Substitutions in a nanobody against a Nocardia pyridoxamine 5'-phosphate oxidase family protein

The target was a pyridoxamine 5'-phosphate oxidase family protein from Nocardia.

Target sequence: MGKRVVGTGSESSGDPRALSLVAALELLGYASAGRLIYIRHALPTLHPAGHLLEGGDLIVFLAATASLGPQRQVVSYQADPLDPATGLRWCVLVTGISNEITDPAEQRHYRTVMPLVAGARPRLLRIHPELAERIADLDGVNER

Starting nanobody, numbered sequentially: EVQLVESGGGLVQAGGSLRLSCVASGIPFDNALMAWYRQPPGNERDWVATIFRDYAEYADSVKGRFTVSRDNAKNTLYLQMNSLEPEDTATYYCWDARNMIWGQGTLVTVSS

A model of the two together, with the target as the first chain:
């Protein structure tokens, strides 16, 4: 997965916002919550969500009442992991195609292992990441 | 700085065609998640089409008539609109997920 930036040179250099998928997923592993961004049906919507990582995929869980539209769609997921080694907080955006997880065995598996989201039976999405980037710094958040 | 500028709107008769452009500056354009929306007079803004890499998706009301595409060398997103009907009259906006920004819009008026 690659992206081009303004300037000369090979893939992934030059854009201060560029982030490898491996690095993005590693950082997301330090957080359990974020926001899903989806754009079909209405205005672009940010919805609170939890997540976990499996096999290079991002598994996202949402309230059952989320207004997310058709199952397959392009979405983005944003989170603000704190890197425990450095104490620095990142703001990470991952974009890819989502599919709702409807197989009962997979649903049971993820409900067993997911970080806690209260009580309700959440909707479960699998996102196959295709693009990752660091978005603008949070207000002075490079704490050390 | 990041900016999106739409163009190509105008007056067209029903059954006609238009191609809208959205030129992006200040961002890497290739493969980004972008979309077209439209706002009919007096109504809410509605989703029209999505593009991400080589994936495109359309609202049911425009499927088969509209085609979204992009030219990464020109940092330009396109919306080809064919078989236009009066219900397609709206201000059309492009939107960028990376920066959560809108263009200023371009007005399309379809007369019968």
């Amino acid at each position: 997965m690659g992206k081009r930036v303004v300037g000369t040179g090979s893939e992934s250099s030059g854009d201060p916002r560029a982030l490898s998928l491996v690095a993005a997923l590693e950082l997301l592993g330090y957080a359990s919550a974020g926001r899903l961004i989806y754009i079909r049906h209405a205005l672009p919507t940010l919805h609170p969500a939890g997540h976990l990582l499996e096999g290079g995929d991002l598994i996202v869980f949402l309230a059952a009442t989320a207004s997310l539209g058709p199952q397959r769609q392009v979405v983005s997921y944003q989170a603000d992991p704190l890197d425990p080694a450095t104490g620095l907080r990142w703001c990470v955006l991952v974009t890819g195609i989502s599919n709702e997880i409807t197989d009962p065995a997979e649903q049971r598996h993820y409900r067993t292992v997911m970080p806690l989201v209260a009580g309700a039976r959440p909707r479960l999405l699998r996102i196959h990441p295709e693009l990752a980037e660091r978005i603008a710094d949070l207000d002075g958040v490079n704490e050390r | 700085e990041v900016q999106l500028v739409e163009s190509g709107g105008g007056l067209v008769q029903a059954g006609g065609s238009l191609r809208l452009s959205c030129v992006a500056s200040g961002i890497p354009f290739d493969n980004a998640l972008m979309a077209w929306y439209r706002q009919p007079p007096g109504n809410e803004r509605d989703w029209v089409a999505t593009i991400f890499r080589d994936y495109a998706e359309y609202a049911d009301s425009v499927k088969g008539r509209f085609t979204v595409s992009r030219d990464n060398a020109k940092n330009t997103l396109y919306l080809q609109m064919n078989s236009l009907e009066p219900e397609d009259t709206a201000t059309y906006y492009c939107w960028d997920a990376r920066n959560m920004i809108w263009g200023q819009g371009t007005l399309v008026t379809v007369s019968s």

All structures and outcomes here were computed, and none has been tested at the bench.

Round 1 examined Asn31Arg + Glu57Gln in the nanobody, and predicted binding was enhanced. In CDR1, Asn31 had made no consistent contact, whereas the longer arginine lay against the target's Leu131. In CDR2, Glu57 had formed a salt bridge with the target's Arg40, and the neutral glutamine instead hydrogen-bonded to the backbone of target Arg72. Either new contact could have helped. The pair became the current lead.

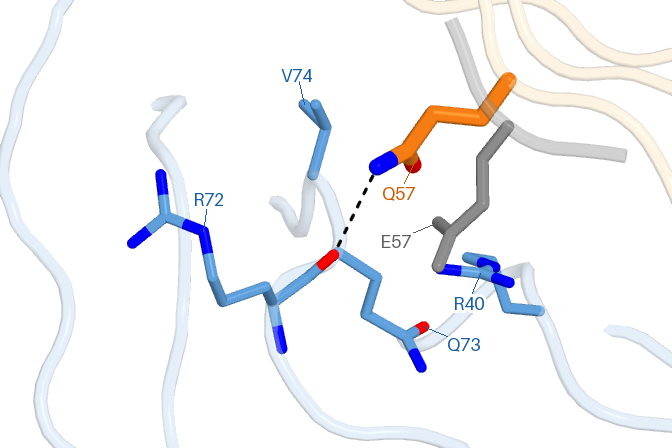
Glu57Gln, with the old side chain in gray, the new one in orange, and target residues Arg40, Arg72, Gln73 and Val74 in blue. In every panel, a dashed line is a polar contact in that particular model; some don't hold up in repeat predictions, and the text doesn't count them.

In round 2, predicted binding after Phe52Tyr was far worse than that of the current lead. This CDR2 phenylalanine had rested on the target's Val74, Thr95, Glu130 and Leu131, and with tyrosine the complex could not be modelled reliably. Tyrosine adds only a hydroxyl, which suggested a snug site with little tolerance for extra length or polarity.

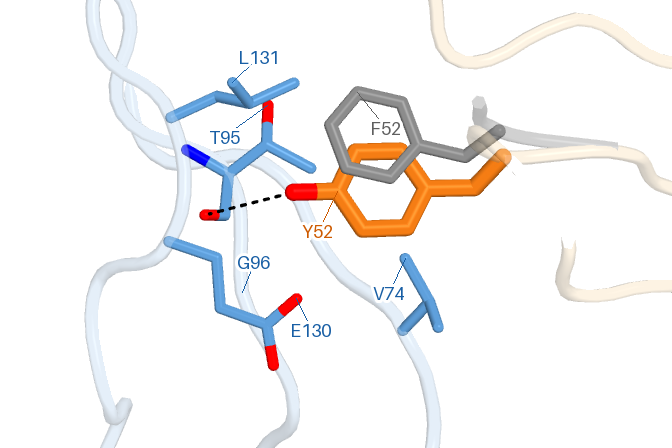
Phe52Tyr near the target's Val74, Thr95, Gly96, Glu130 and Leu131.

With Pro28Asp + Ala32Ser + Met100Gln in round 3, the nanobody was predicted to rank above the current lead, and all three were kept. The contacts did not explain why. In CDR1, Pro28 had only grazed the target, the aspartate sat near the like-charged target Glu133, and position 32 had no stable contact before or after. In CDR3, Met100 had packed against the target's Ile37 and Leu46, while glutamine merely brushed those two and Gln78. The binder's Leu33 also lost contact with target Ile39.

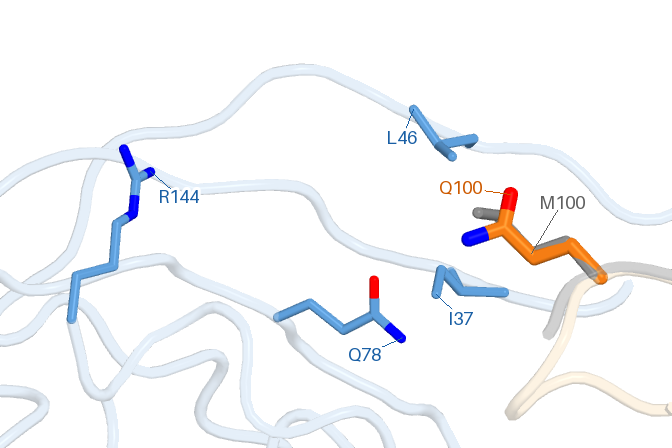
Met100Gln near the target's Ile37, Leu46, Gln78 and Arg144.

The bottom line on round 4, Arg53Tyr + Gln57Thr + Trp95Lys, was much poorer predicted binding, with no dependable pose. The binder's Arg53 had hydrogen-bonded to the backbone of target Glu130, though close to the positive Arg17, and Gln57 was by then only skimming target Gln73. Trp95, in CDR3, had covered the target's Ile37, Ile39 and Pro44. Putting a charged lysine on that greasy patch was a plausible cause, but it was not tested alone.

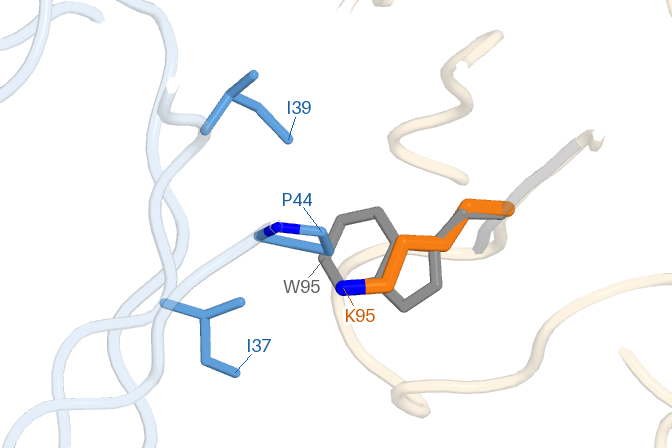
Trp95Lys laid onto the earlier design's pose, with the target's Ile37, Ile39 and Pro44.

Round 5 tested Ala35Asn + Arg98Ser + Gln100Arg, which sharply diminished predicted binding and left the nanobody's placement uncertain. Its Arg98, in CDR3, had lain along the target's Leu93 and Ile135 and formed a salt bridge with Glu133. Serine has neither the reach nor the charge for that. The other two substitutions put larger polar groups where the binder had lightly touched the target's Ile39 (from position 35) and Ile37, Leu46 and Gln78 (from position 100), so any of the three could have contributed.

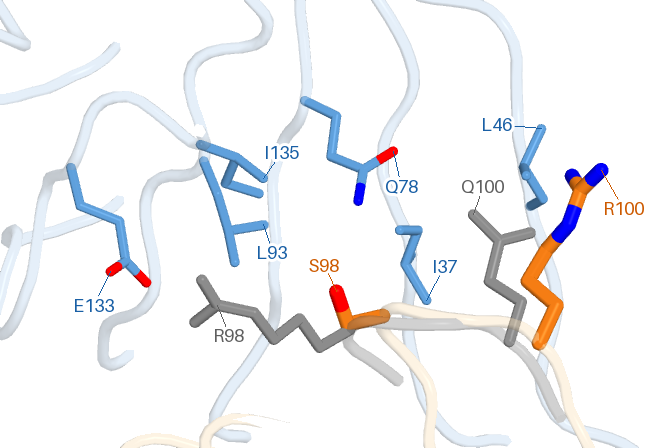
Arg98Ser and Gln100Arg laid onto the earlier design's pose, with the target's Ile37, Leu46, Gln78, Leu93, Glu133 and Ile135.

After Leu33Tyr in round 6, binding was expected to be far worse than the current lead's. The CDR1 leucine had sat against Val74 and Val75 on a target strand, and no trustworthy pose emerged with tyrosine. A compact aliphatic side chain suits two valines, and the rigid, hydroxyl-tipped ring was probably too large or too polar.

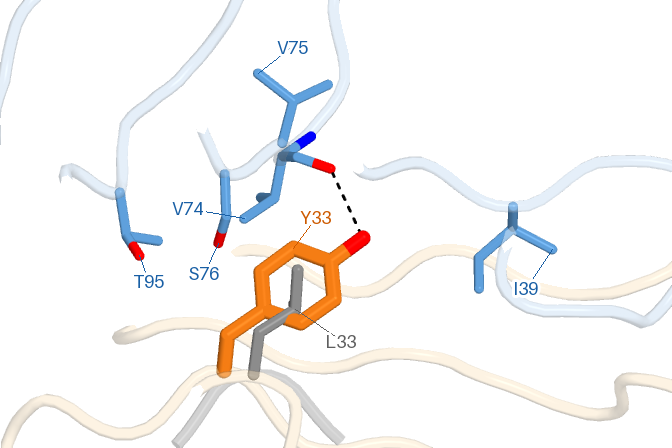
Leu33Tyr near the target's Ile39, Val74, Val75, Ser76 and Thr95.

With Tyr55Trp in round 7, the nanobody was predicted to rank alongside the current lead, which stayed in place. The CDR2 tyrosine had packed against target Val74, and tryptophan kept that contact while also reaching Arg72 and Ile97. There seemed to be room for a larger ring here, but covering more surface brought no clear benefit.

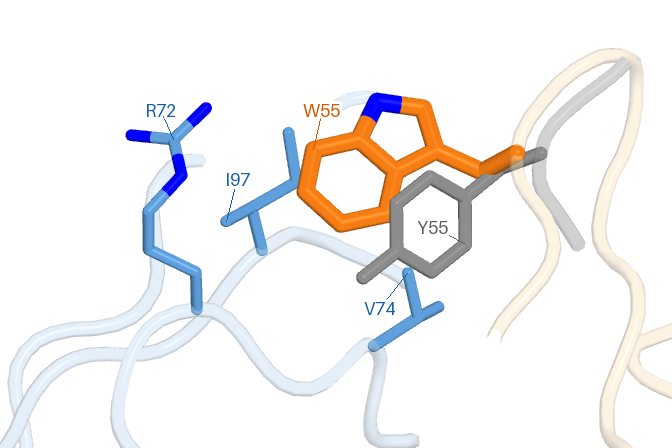
Tyr55Trp near the target's Arg72, Val74 and Ile97.

Round 8, Thr50Ile + Tyr55Gln + Trp95Phe, came down to much poorer predicted binding and no convincing pose. The binder's Thr50 had been in only glancing contact with target Ile39. Glutamine at 55 removed the ring that lay on target Val74, and phenylalanine at 95 offered a smaller face to Ile37, Ile39 and Pro44. Lost aromatic packing was a reasonable suspect, although crowding by the isoleucine could not be excluded.

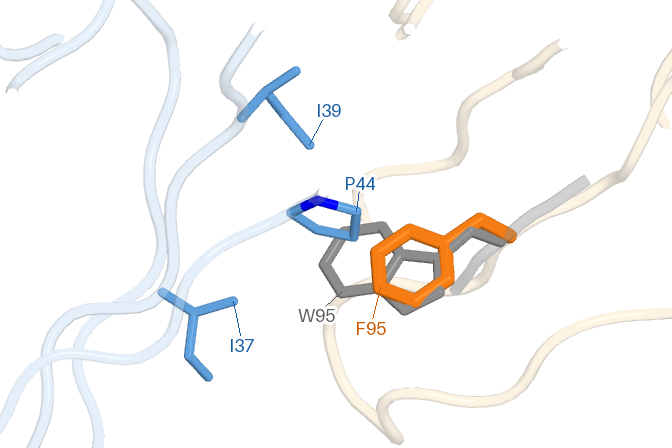
Trp95Phe laid onto the earlier design's pose, with the target's Ile37, Ile39 and Pro44.

Round 9 looked at Phe29Val, and modelled binding was enhanced, making this variant the current lead. Neither side chain at this CDR1 position touched the target consistently, so contacts offered no explanation. The smaller residue may have altered how the loop settled, but that was only a guess.

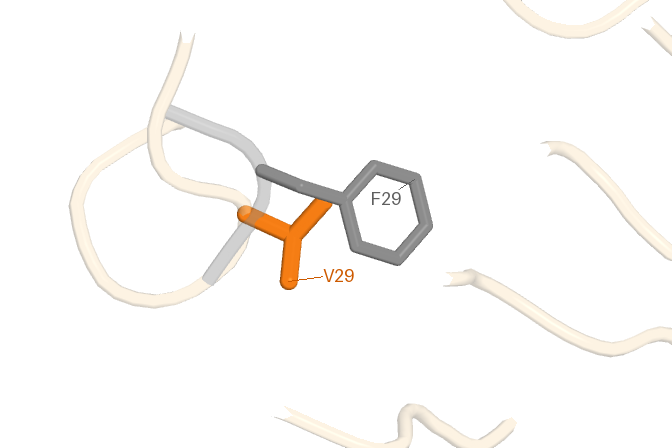
Phe29Val, with no target residue close enough to be drawn.

In round 10, predicted binding after Thr50Asp + Phe52Leu fell far short of the current lead's, and no pose was reliable. Aspartate brought a negative charge to where the binder's Thr50 had just reached the hydrophobic target Ile39. Leucine removed the ring that had rested on the target's Val74, Thr95, Glu130 and Leu131. This round could not separate the two effects.

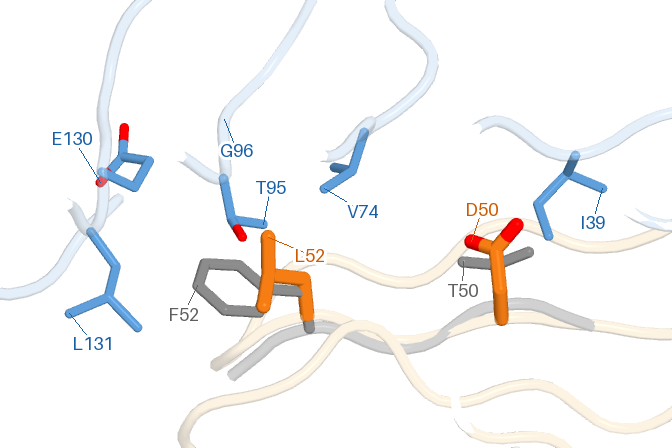
Phe52Leu and Thr50Asp laid onto the earlier design's pose, with the target's Ile39, Val74, Thr95, Gly96, Glu130 and Leu131.

With Gln57Ile + Trp95Arg in round 11, the nanobody was predicted to rank far below the current lead and could not be placed with confidence. Its Gln57 had been hydrogen-bonding to the backbone of target Arg72, which an isoleucine side chain cannot do. Arginine at 95 swapped the ring over the target's Ile37, Ile39 and Pro44 for a charge. Every variant lacking Trp95 had done badly, though each carried other substitutions too.

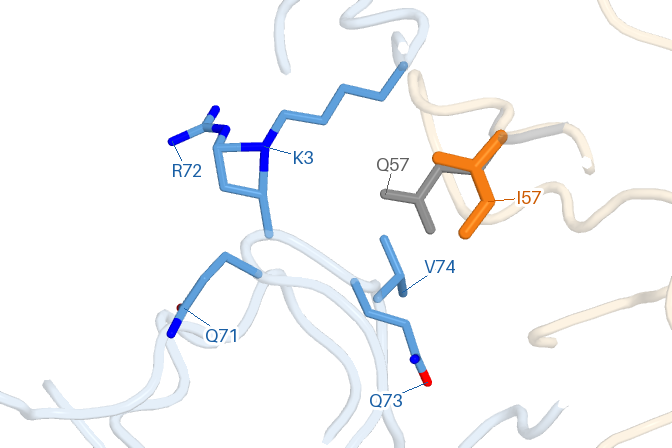
Gln57Ile laid onto the earlier design's pose, with the target's Lys3, Gln71, Arg72, Gln73 and Val74.

For Phe52Asp in round 12, the bottom line was much poorer predicted binding, without a credible pose. A short carboxylate could hardly replace the ring's packing against the target's Val74, Thr95 and Leu131, and it may also have been repelled by the neighboring Glu130.

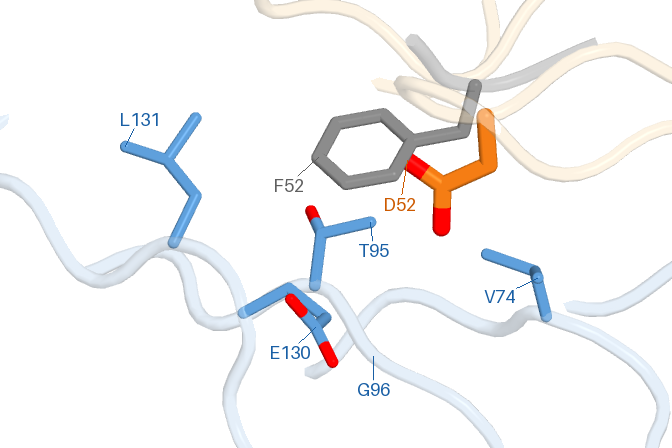
Phe52Asp laid onto the earlier design's pose, with the target's Val74, Thr95, Gly96, Glu130 and Leu131.

Round 13 examined Asp30Ser + Gln57Glu. Predicted binding was greatly diminished, and the pose became unreliable. The binder's Asp30, in CDR1, had lightly touched target Arg17, so serine may have given up a weak charge attraction. Glutamate restored the starting residue at 57 but removed the amide that had bonded to the backbone of target Arg72. Since the starting design had accommodated glutamate, the size of the drop was not readily explained.

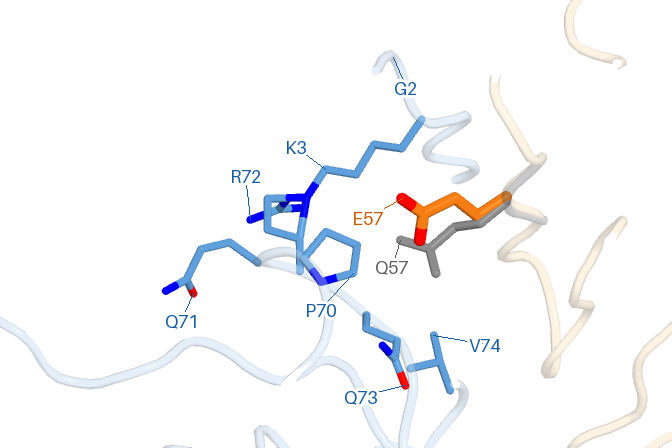
Gln57Glu laid onto the earlier design's pose, with the target's Gly2, Lys3, Pro70, Gln71, Arg72, Gln73 and Val74.

In round 14, computed binding after Phe52Leu alone was far worse than that of the current lead, again with no settled pose. This substitution was therefore enough to account for round 10, leaving the effect of Thr50Asp unknown. With tyrosine, aspartate and now the nonpolar leucine all faring badly, the site formed by the target's Val74, Thr95, Glu130 and Leu131 appeared to need phenylalanine's flat shape and size as well as its hydrophobicity.

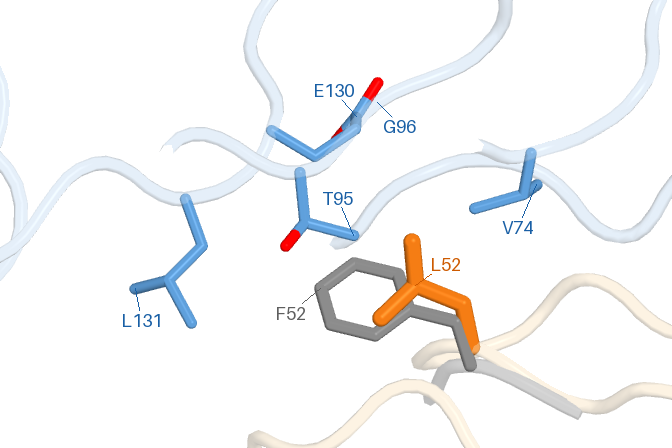
Phe52Leu laid onto the earlier design's pose, with the target's Val74, Thr95, Gly96, Glu130 and Leu131.

With Arg98Lys in round 15, the nanobody was predicted to rank level with the current lead, so arginine stayed. Lysine preserved the salt bridge to target Glu133 and the packing on Leu93, and it added Ile135. Elsewhere, the binder's Gln57 lost its hydrogen bond to target Arg72. Either long, positive side chain seemed able to do the job at 98.

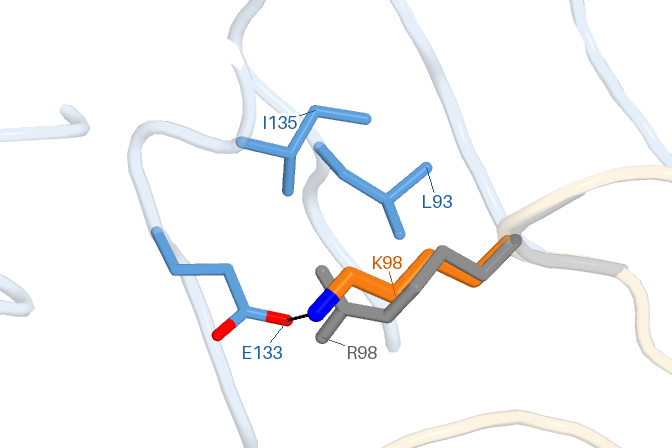
Arg98Lys near the target's Leu93, Glu133 and Ile135.

The best design overall was the one from round 9, carrying Pro28Asp + Phe29Val + Asn31Arg + Ala32Ser + Glu57Gln + Met100Gln. It was predicted to bind far better than the starting nanobody, and its interface was modelled with confidence.

Final sequence: EVQLVESGGGLVQAGGSLRLSCVASGIDVDRSLMAWYRQPPGNERDWVATIFRDYAQYADSVKGRFTVSRDNAKNTLYLQMNSLEPEDTATYYCWDARNQIWGQGTLVTVSS

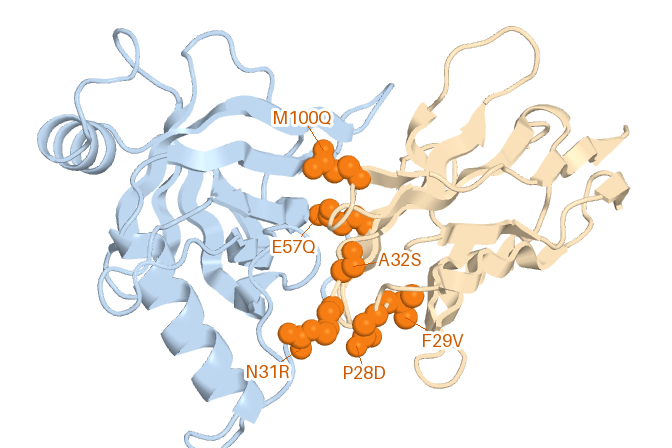
The final complex, with the target in pale blue, the binder in pale orange and the side chains that differ from the start as orange spheres.

For this target, the predictions favored hydrophobic coverage of two patches. The one around target Val74 took the binder's Phe52, a compact Leu33 and an aromatic at 55, either tyrosine or tryptophan. The one formed by target Ile37, Ile39 and Pro44 took Trp95, supported by the framework residues Tyr37, Trp47 and Trp102, which were never varied. Around those patches, the favored design had long positive side chains at 31 and 98, both salt-bridged to target Glu133, and a neutral Gln57 reaching the backbone of target Arg72.

The predictions argued most directly against replacing the binder's Phe52 or putting tyrosine at 33. With less certainty, because the substitutions came in groups, they also disfavored replacing Trp95, losing the ring at 55, removing the charge at 98 or changing Gln57.